Antibody Fv variants against large ribosomal subunit protein uL23

An arginine near the N terminus marks the site examined here on large ribosomal subunit protein uL23. It lies on a largely helical surface that mixes charged and hydrophobic side chains. All structures below are modeled, and every effect on binding is a prediction drawn from them, not a measurement.

Target sequence: MRIMDARDVVLAPLITEKSMANTMGQQYTFRVASAATKTQIRHAVEDIFKVNVTKVNTTNVKGKMKSFSRRRARPTSGKQSDWKKAIVTLKDGQKIELGGVNFFEQ

Starting antibody Fv: VH: QVQLQQSGAELSKPGASVKMSCKASGYTFADHPMHWIKQRPGQGLEWIGYISLLYDSIEYNQNFKDKATLTADKSSSTAYMELSSLTSEDSAVYYCARGLTDFDYWGQGTTLTVSS VL: DIQLTQSPSSLAVSAGDNVTMSCKSSQSLPENPFGLLYFAWYQQKPGQSPKLLIYWVSKRESGVPDRFTGSGSGTDFTLTISRVQVEDLAIYYCHQSYYGDTFGGGTKLEIK

Predicted structure:
């Protein structure tokens, strides 16, 4: 029984001042599926971007609970899904250039 | 060096089943998805599906969900495809190919002939 | 359902000519959040399995001569072969892998 599509492991780049600075050290930050393992993340990044990954670090990020509407409140229980942040380190001399722009946002 | 070695040609009768294989070498088999592609003469290439041990996932083209069954054996580094209820429309060359978003290595193909 | 329609279905040229072939998608193909468009070209020489030529619309696979050029966006994609060589005799297939996996019907290139 399949739980996760192989093409849905690496979801989006994460763009912050820190993550942009980290690219100078060949480190790239991604939002990844919360169930993804470091091995799955490494191979997905290698396959998608045609690079060699030497290290993967992950951090789980908890989803946030939404507030109820004040006056005509209905019980609205929406929680953003938990997600995972991955920092991948590339082999020396390799880079990920996204769509011809140095960006972590589009 | 990456190599995908497919099983030999098959001659089958309508209504039968056939199971063909794709043996991988030169890389860690379980870490990369394996795809299967059909090529009929004059019909081009048609994607059948993929299996991935790393991602614990199998996906099929809608047109092949009742036709093809994909399996894999980590210990022998071999992917398998079984085709059931054969008809003349199943006569084709079948390729295995490695990749996630594009296919960088292909097997040599297995020719299946289904004759009445 | 994504359909890829290649044209022409076949063509014959002389060695040294420049060749352009087209692949049209039934829907606009998007870039993913990384700015990548999963569109590729494959070459299949007689009696051989397909070989990856170009991925991400325009990036040549390792070992592919620079006379092969891919371009396009949205629904319209092209493969150009400059100064065609005899060994370029093949069928060329386009492929997209964003909405499932779809191949074009192929363009057969012959050398006069």
């Amino acid at each position: 029984m399949r739980i996760m599509d192989a093409r849905d492991v690496v979801l989006a780049p994460l763009i912050t001042e820190k993550s942009m600075a980290n690219t100078m050290g060949q480190q790239y930050t991604f939002r990844v599926a919360s169930a993804a393992t470091k091995t799955q993340i490494r191979h997905a990044v290698e396959d998608i971007f045609k690079v060699n990954v030497t290290k993967v670090n992950t951090t789980n990020v908890k989803g946030k609970m939404k507030s109820f509407s004040r006056r005509r409140a209905r019980p609205t229980s929406g929680k953003q899904s938990d997600w995972k942040k991955a920092i991948v380190t590339l082999k020396d001399g390799q880079k990920i250039e996204l769509g011809g722009v140095n960006f972590f946002e589009q | 060096q990456v190599q995908l070695q497919q099983s030999g040609a098959e001659l089958s009768k309508p209504g039968a089943s056939v199971k063909m294989s794709c043996k991988a070498s030169g890389y860690t088999f379980a870490d990369h998805p394996m795809h299967w592609i059909k090529q009929r003469p004059g019909q081009g290439l048609e994607w059948i599906g993929y299996i991935s041990l790393l991602y614990d996932s199998i996906e099929y083209n809608q047109n092949f969900k009742d036709k093809a069954t994909l399996t894999a054996d980590k210990s022998s580094s071999t992917a398998y495809m079984e085709l059931s209820s054969l008809t003349s429309e199943d006569s084709a060359v079948y390729y295995c190919a490695r990749g996630l978003t594009d296919f960088d290595y292909w097997g040599q193909g297995t020719t299946l002939t289904v004759s009445s | 359902d994504i359909q890829l329609t290649q044209s022409p279905s076949s063509l014959a040229v002389s060695a040294g000519d420049n060749v352009t072939m087209s692949c049209k998608s039934s829907q606009s193909l998007p870039e993913n959040p990384f700015g990548l468009l999963y569109f590729a070209w494959y070459q299949q020489k007689p009696g051989q399995s397909p070989k990856l030529l170009i991925y991400w619309v325009s990036k040549r696979e390792s070992g592919v001569p620079d006379r092969f050029t891919g371009s396009g966006s949205g629904t319209d994609f092209t493969l150009t072969i400059s100064r065609v060589q005899v060994e370029d005799l093949a069928i060329y297939y386009c492929h997209q892998s964003y909405y499932g996996d779809t191949f074009g019907g192929g363009t057969k290139l012959e050398i006069k």

The prefixes H: and L: denote the binder's heavy and light chains, and target residues carry no prefix. Numbering runs sequentially along each chain. In the starting model, H:Leu100 of CDR-H3 lies against Ala6, Arg7, Asp47 and Ile48, while L:Asp101 forms a salt bridge with Arg7. CDR-H1 and CDR-H2 meet the helix bearing Gln40 and His43, and light-chain aromatics gather around Phe49 and Lys50. Each variant is built on and compared with the current lead, initially this starting design.

(1) The variant with H:L100W and L:S97G is predicted to bind far more weakly than the current lead. In the lead, H:Leu100 sits between the Ala6–Arg7 and Asp47–Ile48 segments, and both it and L:Ser97 of CDR-L3 hydrogen-bond to Arg7 through their backbones. The variant cannot be placed reliably on the target, so its contacts are unknown. Neither edit is kept.

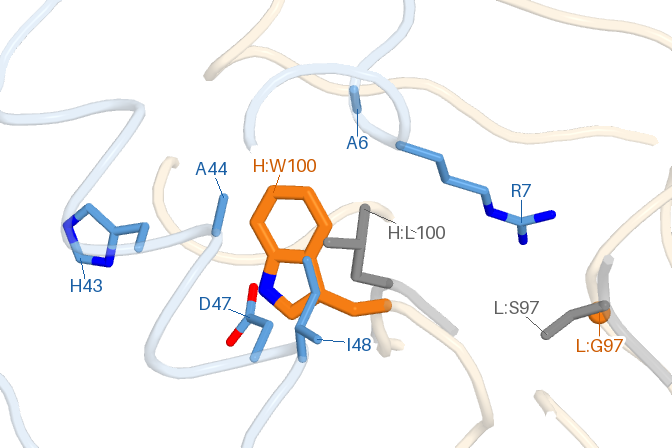
H:L100W and L:S97G overlaid on the earlier design's pose near Ala6, Arg7, Asp47 and Ile48, with old side chains gray, new ones orange and target residues blue. Each close-up shows one of several predicted models, with close polar atoms joined by dashes; the text counts only contacts that most of the models share.

(2) Calculations indicate that H:L100W alone strongly disfavors complex formation. The tryptophan reaches Asp5 and retains Ala6 and Asp47, but gives up the leucine's contacts with Arg7 and Ile48. The binder shifts, and H:Tyr50 loses its hydrogen bonds to Asp5 and the Ala6 backbone. In this sequence background, the bulky indole appears to fit only by displacing neighboring interactions. The starting design remains the lead.

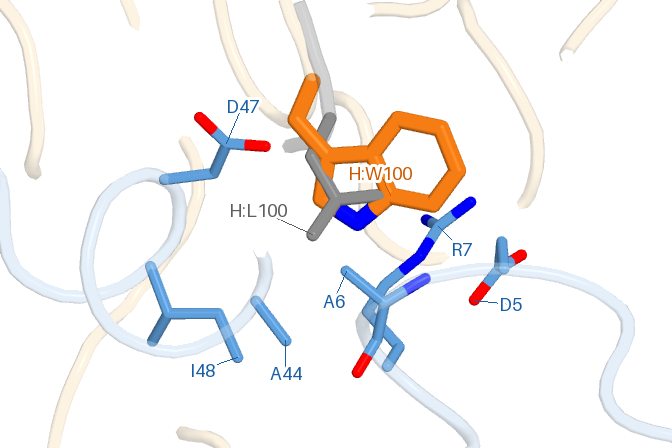
H:L100W among Asp5, Ala6, Arg7, Asp47 and Ile48.

(3) With H:D31E, H:L54Y and H:E59T, predicted affinity falls. In CDR-H1, the longer H:Glu31 exchanges a hydrogen bond to His43 for a salt bridge with Arg42. In CDR-H2, H:Thr59 removes a negative charge close to Asp5, while H:Tyr54 keeps Thr39 and His43 but loses the leucine's hold on Gln40. Neighboring H:Tyr55 also loses its hydrogen bond to the Gln40 backbone, although H:His32 gains one to Asp47. The losses at Gln40 may outweigh the better charge pairing, but the individual effects cannot be separated. The edits are dropped.

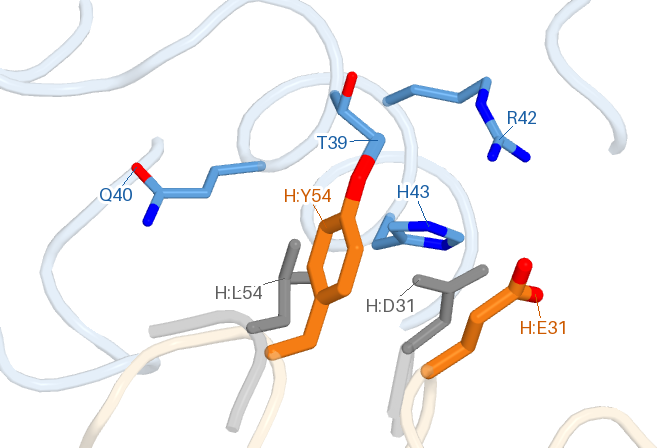
H:L54Y and H:D31E beside Thr39, Gln40, Arg42 and His43.

(4) Combining H:D31Y, H:L100W and L:S97G leaves predicted affinity higher. H:Tyr31 rests on Thr39 and His43, without the aspartate's hydrogen bond. H:Trp100 now covers Ala6, Arg7, Asp47 and Ile48, as the leucine did, and adds a hydrogen bond to Asp5. L:Gly97 only grazes Arg7, and H:Tyr50 releases Asp5 and Ala6, but H:Tyr55 gains Ile3, Met4 and Asp5. Because this variant differs from variant 1 only by H:D31Y, that edit makes the difference in this background, perhaps by supporting an orientation that accommodates the indole. Its effect alone is untested. All three edits pass into the new lead.

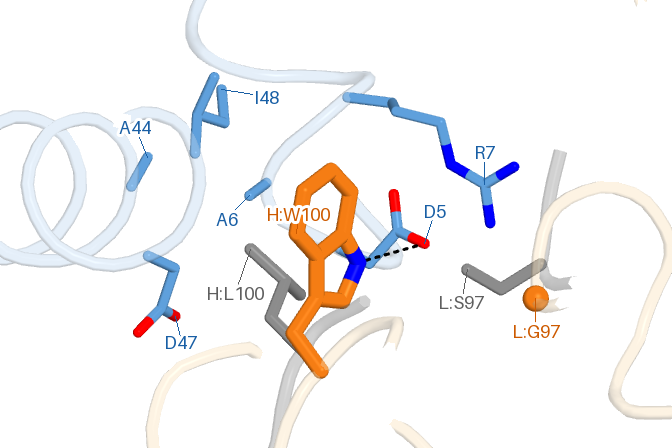
H:L100W and L:S97G with Asp5, Ala6, Arg7, Asp47 and Ile48.

(5) For the variant with H:Y55Q and H:D102I, computed affinity drops far below that of the current lead. The H:Tyr55 ring spans Ile3, Met4, Asp5, Val9 and Gln40 in the lead, and H:Asp102 of CDR-H3 pairs with Lys50. No dependable complex emerges for the variant. Glutamine offers less nonpolar surface and isoleucine cannot form a salt bridge, so either edit could be responsible. Both are discarded.

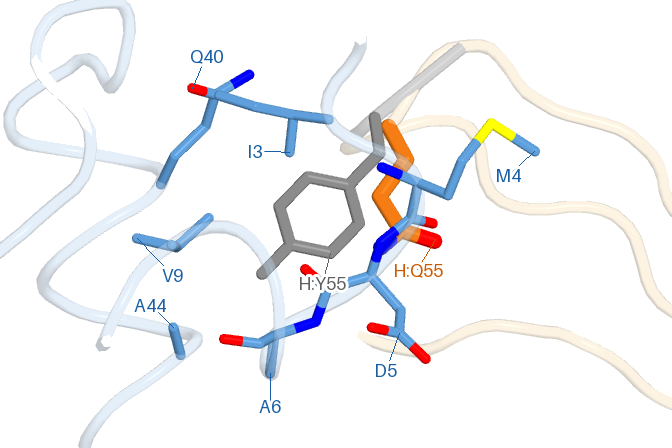
H:Y55Q superimposed on the earlier design's pose, near Ile3, Met4, Asp5, Val9 and Gln40.

(6) H:T101V gives a predicted gain in affinity. The threonine, next to H:Trp100 in CDR-H3, has no persistent target contact, and the valine only brushes Arg7. Elsewhere, the L:Gly97 backbone gains a hydrogen bond to Arg7, while L:Leu36 loses contact with Leu98. Replacing a hydroxyl with a methyl preserves the branched shape and may help the loops settle around the arginine, but direct contacts explain little. This variant becomes the current lead.

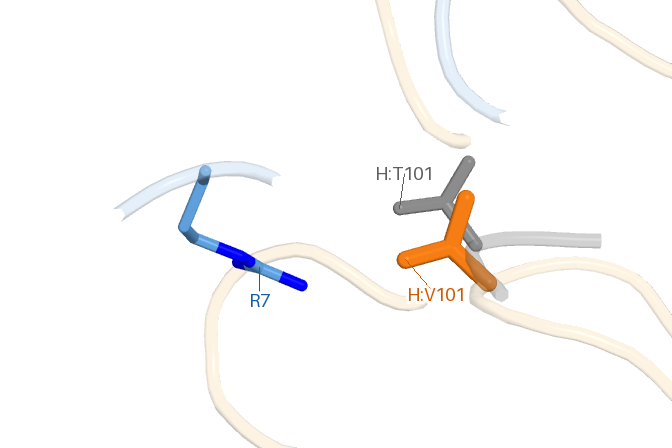
H:T101V beside Arg7.

(7) The L:G97E variant and the current lead are predicted to bind about equally well. The glutamate keeps the backbone hydrogen bond to Arg7 and adds a salt bridge with it, while L:Tyr38 loses its contact with the same arginine. That loss, along with the cost of stripping water from a carboxylate, may cancel the attraction. Glycine is retained.

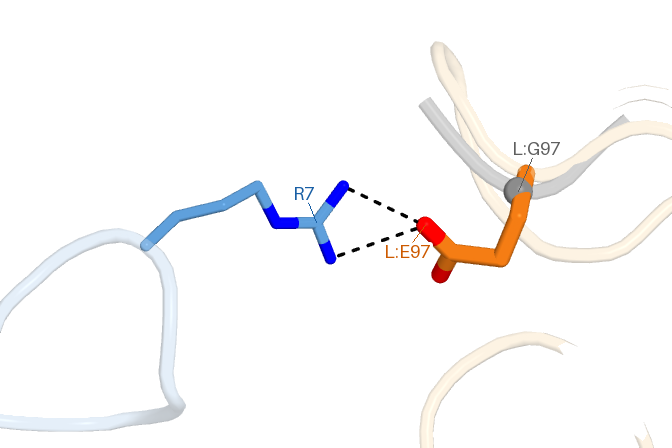
L:G97E beside Arg7.

(8) Calculations indicate that L:Y38Q with L:G97D greatly disfavors complex formation. Both positions meet Arg7 in the lead, L:Tyr38 of CDR-L1 by resting against it and L:Gly97 through a backbone hydrogen bond. The variant's placement is too uncertain to assign new contacts. Variant 7 tolerates both an acid at L:97 and loss of the tyrosine's contact, so the cause may instead be aspartate's shorter reach or a structural role of the ring. The lead is unchanged.

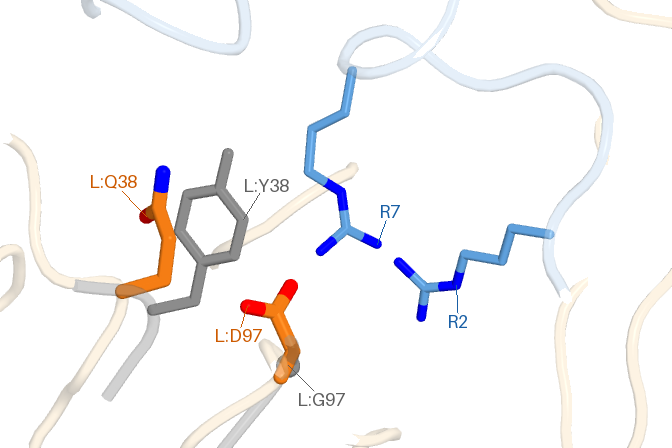
L:G97D and L:Y38Q with Arg2 and Arg7.

(9) With L:F34S, L:Y55R and L:W56L, modeled affinity falls steeply. In the lead, L:Phe34 of CDR-L1 occupies a hydrophobic patch formed by Val10, Ala12, Pro13, Phe30, Ile48, Phe49 and Leu98. Framework residue L:Tyr55 lies against Lys50, and L:Trp56 of CDR-L2 against Phe49 and Lys50. The variant yields no trustworthy bound structure. Removing three aromatic side chains and placing a positive charge near Lys50 are plausible causes, although their shares are unknown. None of the edits is kept.

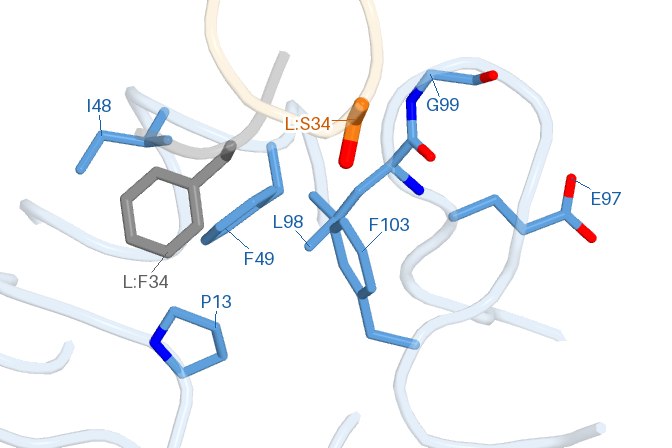
L:F34S overlaid on the earlier design's pose, near Pro13, Ile48, Phe49 and Leu98.

(10) Together, H:L54E, H:Y55W and L:N32K leave predicted affinity far lower. The lead's H:Leu54 lies along Thr39, Gln40 and His43, H:Tyr55 covers the N-terminal segment, and L:Asn32 of CDR-L1 makes marginal contact with Ile48. Where the replacements sit is unresolved. A carboxylate may be costly to bury against the helix, tryptophan may crowd the tyrosine's site, and lysine may be poorly suited to the surroundings of Ile48. The current lead stands.

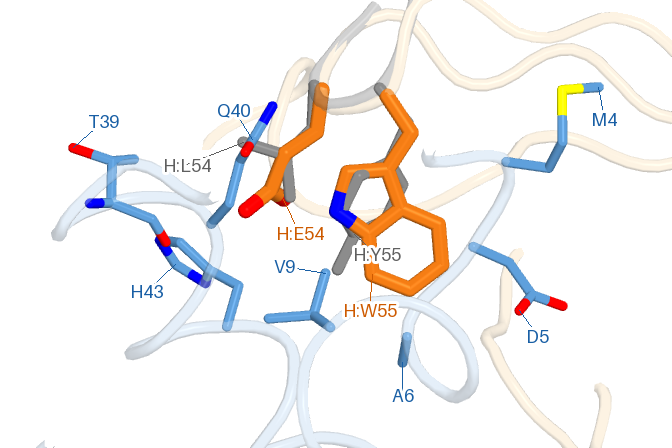
H:Y55W and H:L54E placed on the earlier design's pose, with Met4, Val9, Thr39, Gln40 and His43.

(11) For the H:W100N variant, computed affinity falls relative to the current lead. Asparagine hydrogen-bonds to Asp47 and the Ala6 backbone, but loses the tryptophan's hydrogen bond to Asp5 and its contacts with Arg7 and Ile48. In this background, the new polar interactions apparently do not compensate for the indole's broad coverage. Tryptophan stays.

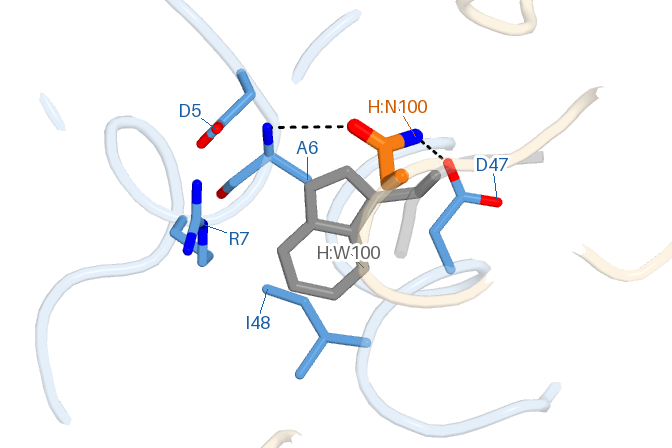
H:W100N among Asp5, Ala6, Arg7, Asp47 and Ile48.

(12) H:P33A with L:Y98S gives a predicted affinity gain. Neither proline nor alanine at H:33, in CDR-H1, contacts the target consistently, and L:98, in CDR-L3, makes a backbone hydrogen bond to Arg7 with either side chain. L:Leu36 gains contact with Ile48, while L:Tyr38 loses Arg7. These contacts do not explain the result, although the smaller residues might relax their loops. Both edits are carried into the new lead.

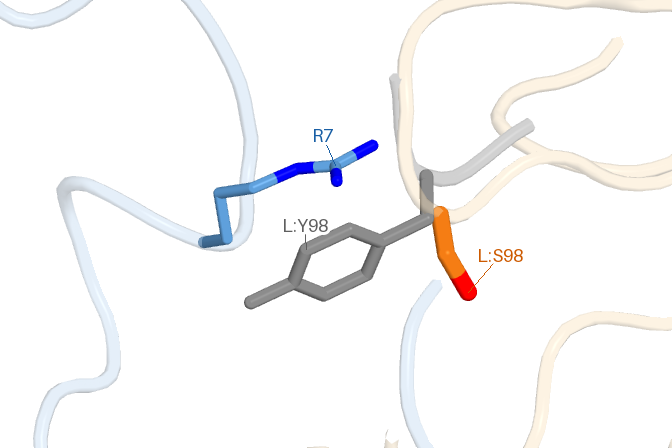
L:Y98S beside Arg7.

(13) The variant with H:Y31D, H:W100L and L:S98Y, which restores three starting residues, is predicted to bind far more weakly than the current lead. H:Asp31 regains its hydrogen bond to His43 but lacks the tyrosine's contact with Thr39, which H:Leu54 also loses. H:Leu100 gives up the Asp5 hydrogen bond and the Arg7 contact, and L:Tyr98 scarcely reaches Arg7. Earlier leads make the backbone bond to Arg7 with tyrosine at L:98, so its loss here probably reflects the combination. The reversions are not adopted.

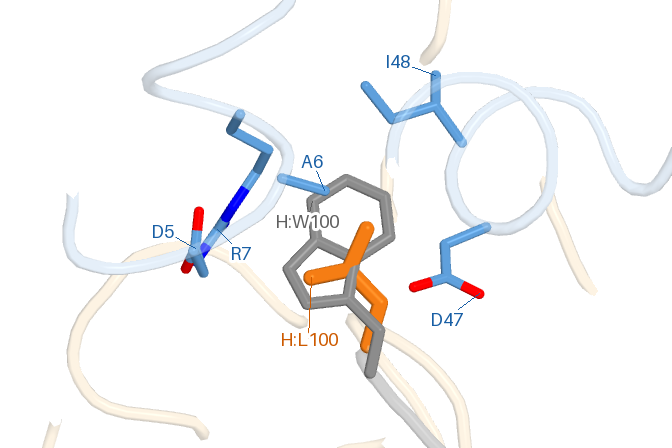
H:W100L among Asp5, Ala6, Arg7, Asp47 and Ile48.

(14) Calculations indicate that H:Y50F, H:Y55H and L:S98Y together strongly disfavor complex formation. In the lead, H:Tyr50 of CDR-H2 hydrogen-bonds to the Met4 backbone, H:Tyr55 covers Ile3 through Asp5, Val9 and Gln40, and the L:Ser98 backbone bonds to Arg7. Modeling gives no clear arrangement for the variant. Phenylalanine lacks the hydroxyl and histidine is smaller and more polar, which could loosen the hold on the N-terminal segment; L:S98Y may also contribute. The edits are set aside.

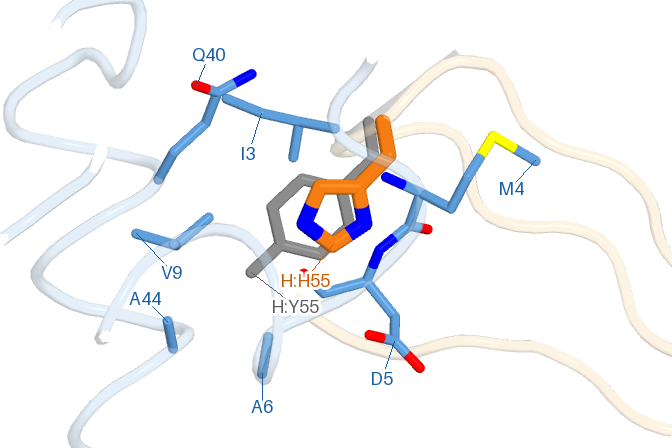
H:Y55H superimposed on the earlier design's pose, near Ile3, Met4, Asp5, Val9 and Gln40.

(15) With H:Y31S, H:D56E and H:S57D, predicted affinity falls sharply. H:Ser31 hydrogen-bonds to His43 but does not reach Thr39. In CDR-H2, H:Glu56 loses the backbone hydrogen bond to Arg2, and H:Asp57 still touches Met4 but no longer bonds to its backbone. Reduced coverage of the helix and poorer anchoring of the N terminus may both matter. The current lead is retained.

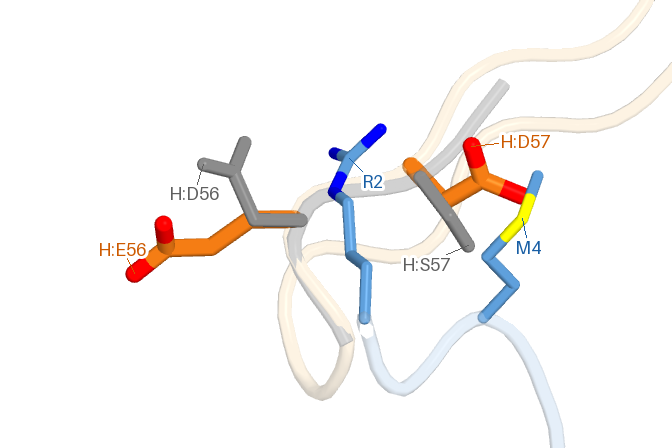
H:S57D and H:D56E beside Arg2 and Met4.

The best design overall is variant 12, which carries H:D31Y, H:P33A, H:L100W, H:T101V, L:S97G and L:Y98S. It is predicted to bind far more tightly than the starting design, and its interface is modeled with confidence.

Final sequence: VH: QVQLQQSGAELSKPGASVKMSCKASGYTFAYHAMHWIKQRPGQGLEWIGYISLLYDSIEYNQNFKDKATLTADKSSSTAYMELSSLTSEDSAVYYCARGWVDFDYWGQGTTLTVSS VL: DIQLTQSPSSLAVSAGDNVTMSCKSSQSLPENPFGLLYFAWYQQKPGQSPKLLIYWVSKRESGVPDRFTGSGSGTDFTLTISRVQVEDLAIYYCHQGSYGDTFGGGTKLEIK

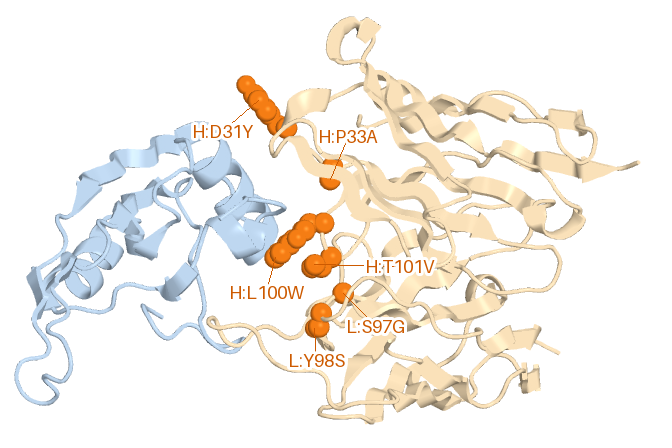
The whole final complex, with the target pale blue, the binder pale orange and side chains that differ from the start as orange spheres.

Against this target, the predictions favor broad aromatic coverage supported by backbone hydrogen bonds. Tryptophan at H:100 spans Asp5–Arg7 and Asp47–Ile48, but is favored only in designs that also have tyrosine at H:31 against Thr39 and His43. Around Arg7, the preferred combination is valine at H:101 with small residues at L:97 and L:98, whose backbones supply the hydrogen bonds; an added salt bridge from L:97 brings no predicted benefit.

The favored design also keeps leucine at H:54 on the helix, tyrosines at H:50 and H:55 and serine at H:57 along the N-terminal segment, and phenylalanine at L:34 in the hydrophobic patch. Aromatics at L:55 and L:56 and an acid at H:102 surround Lys50. Support for these positions comes from modeled contacts and combined edits, so their individual weights are uncertain. The predictions argue against removing several aromatic side chains at once, trading broad contact for a small polar residue's hydrogen bonds, and enlarging H:100 without regard to the neighboring loops.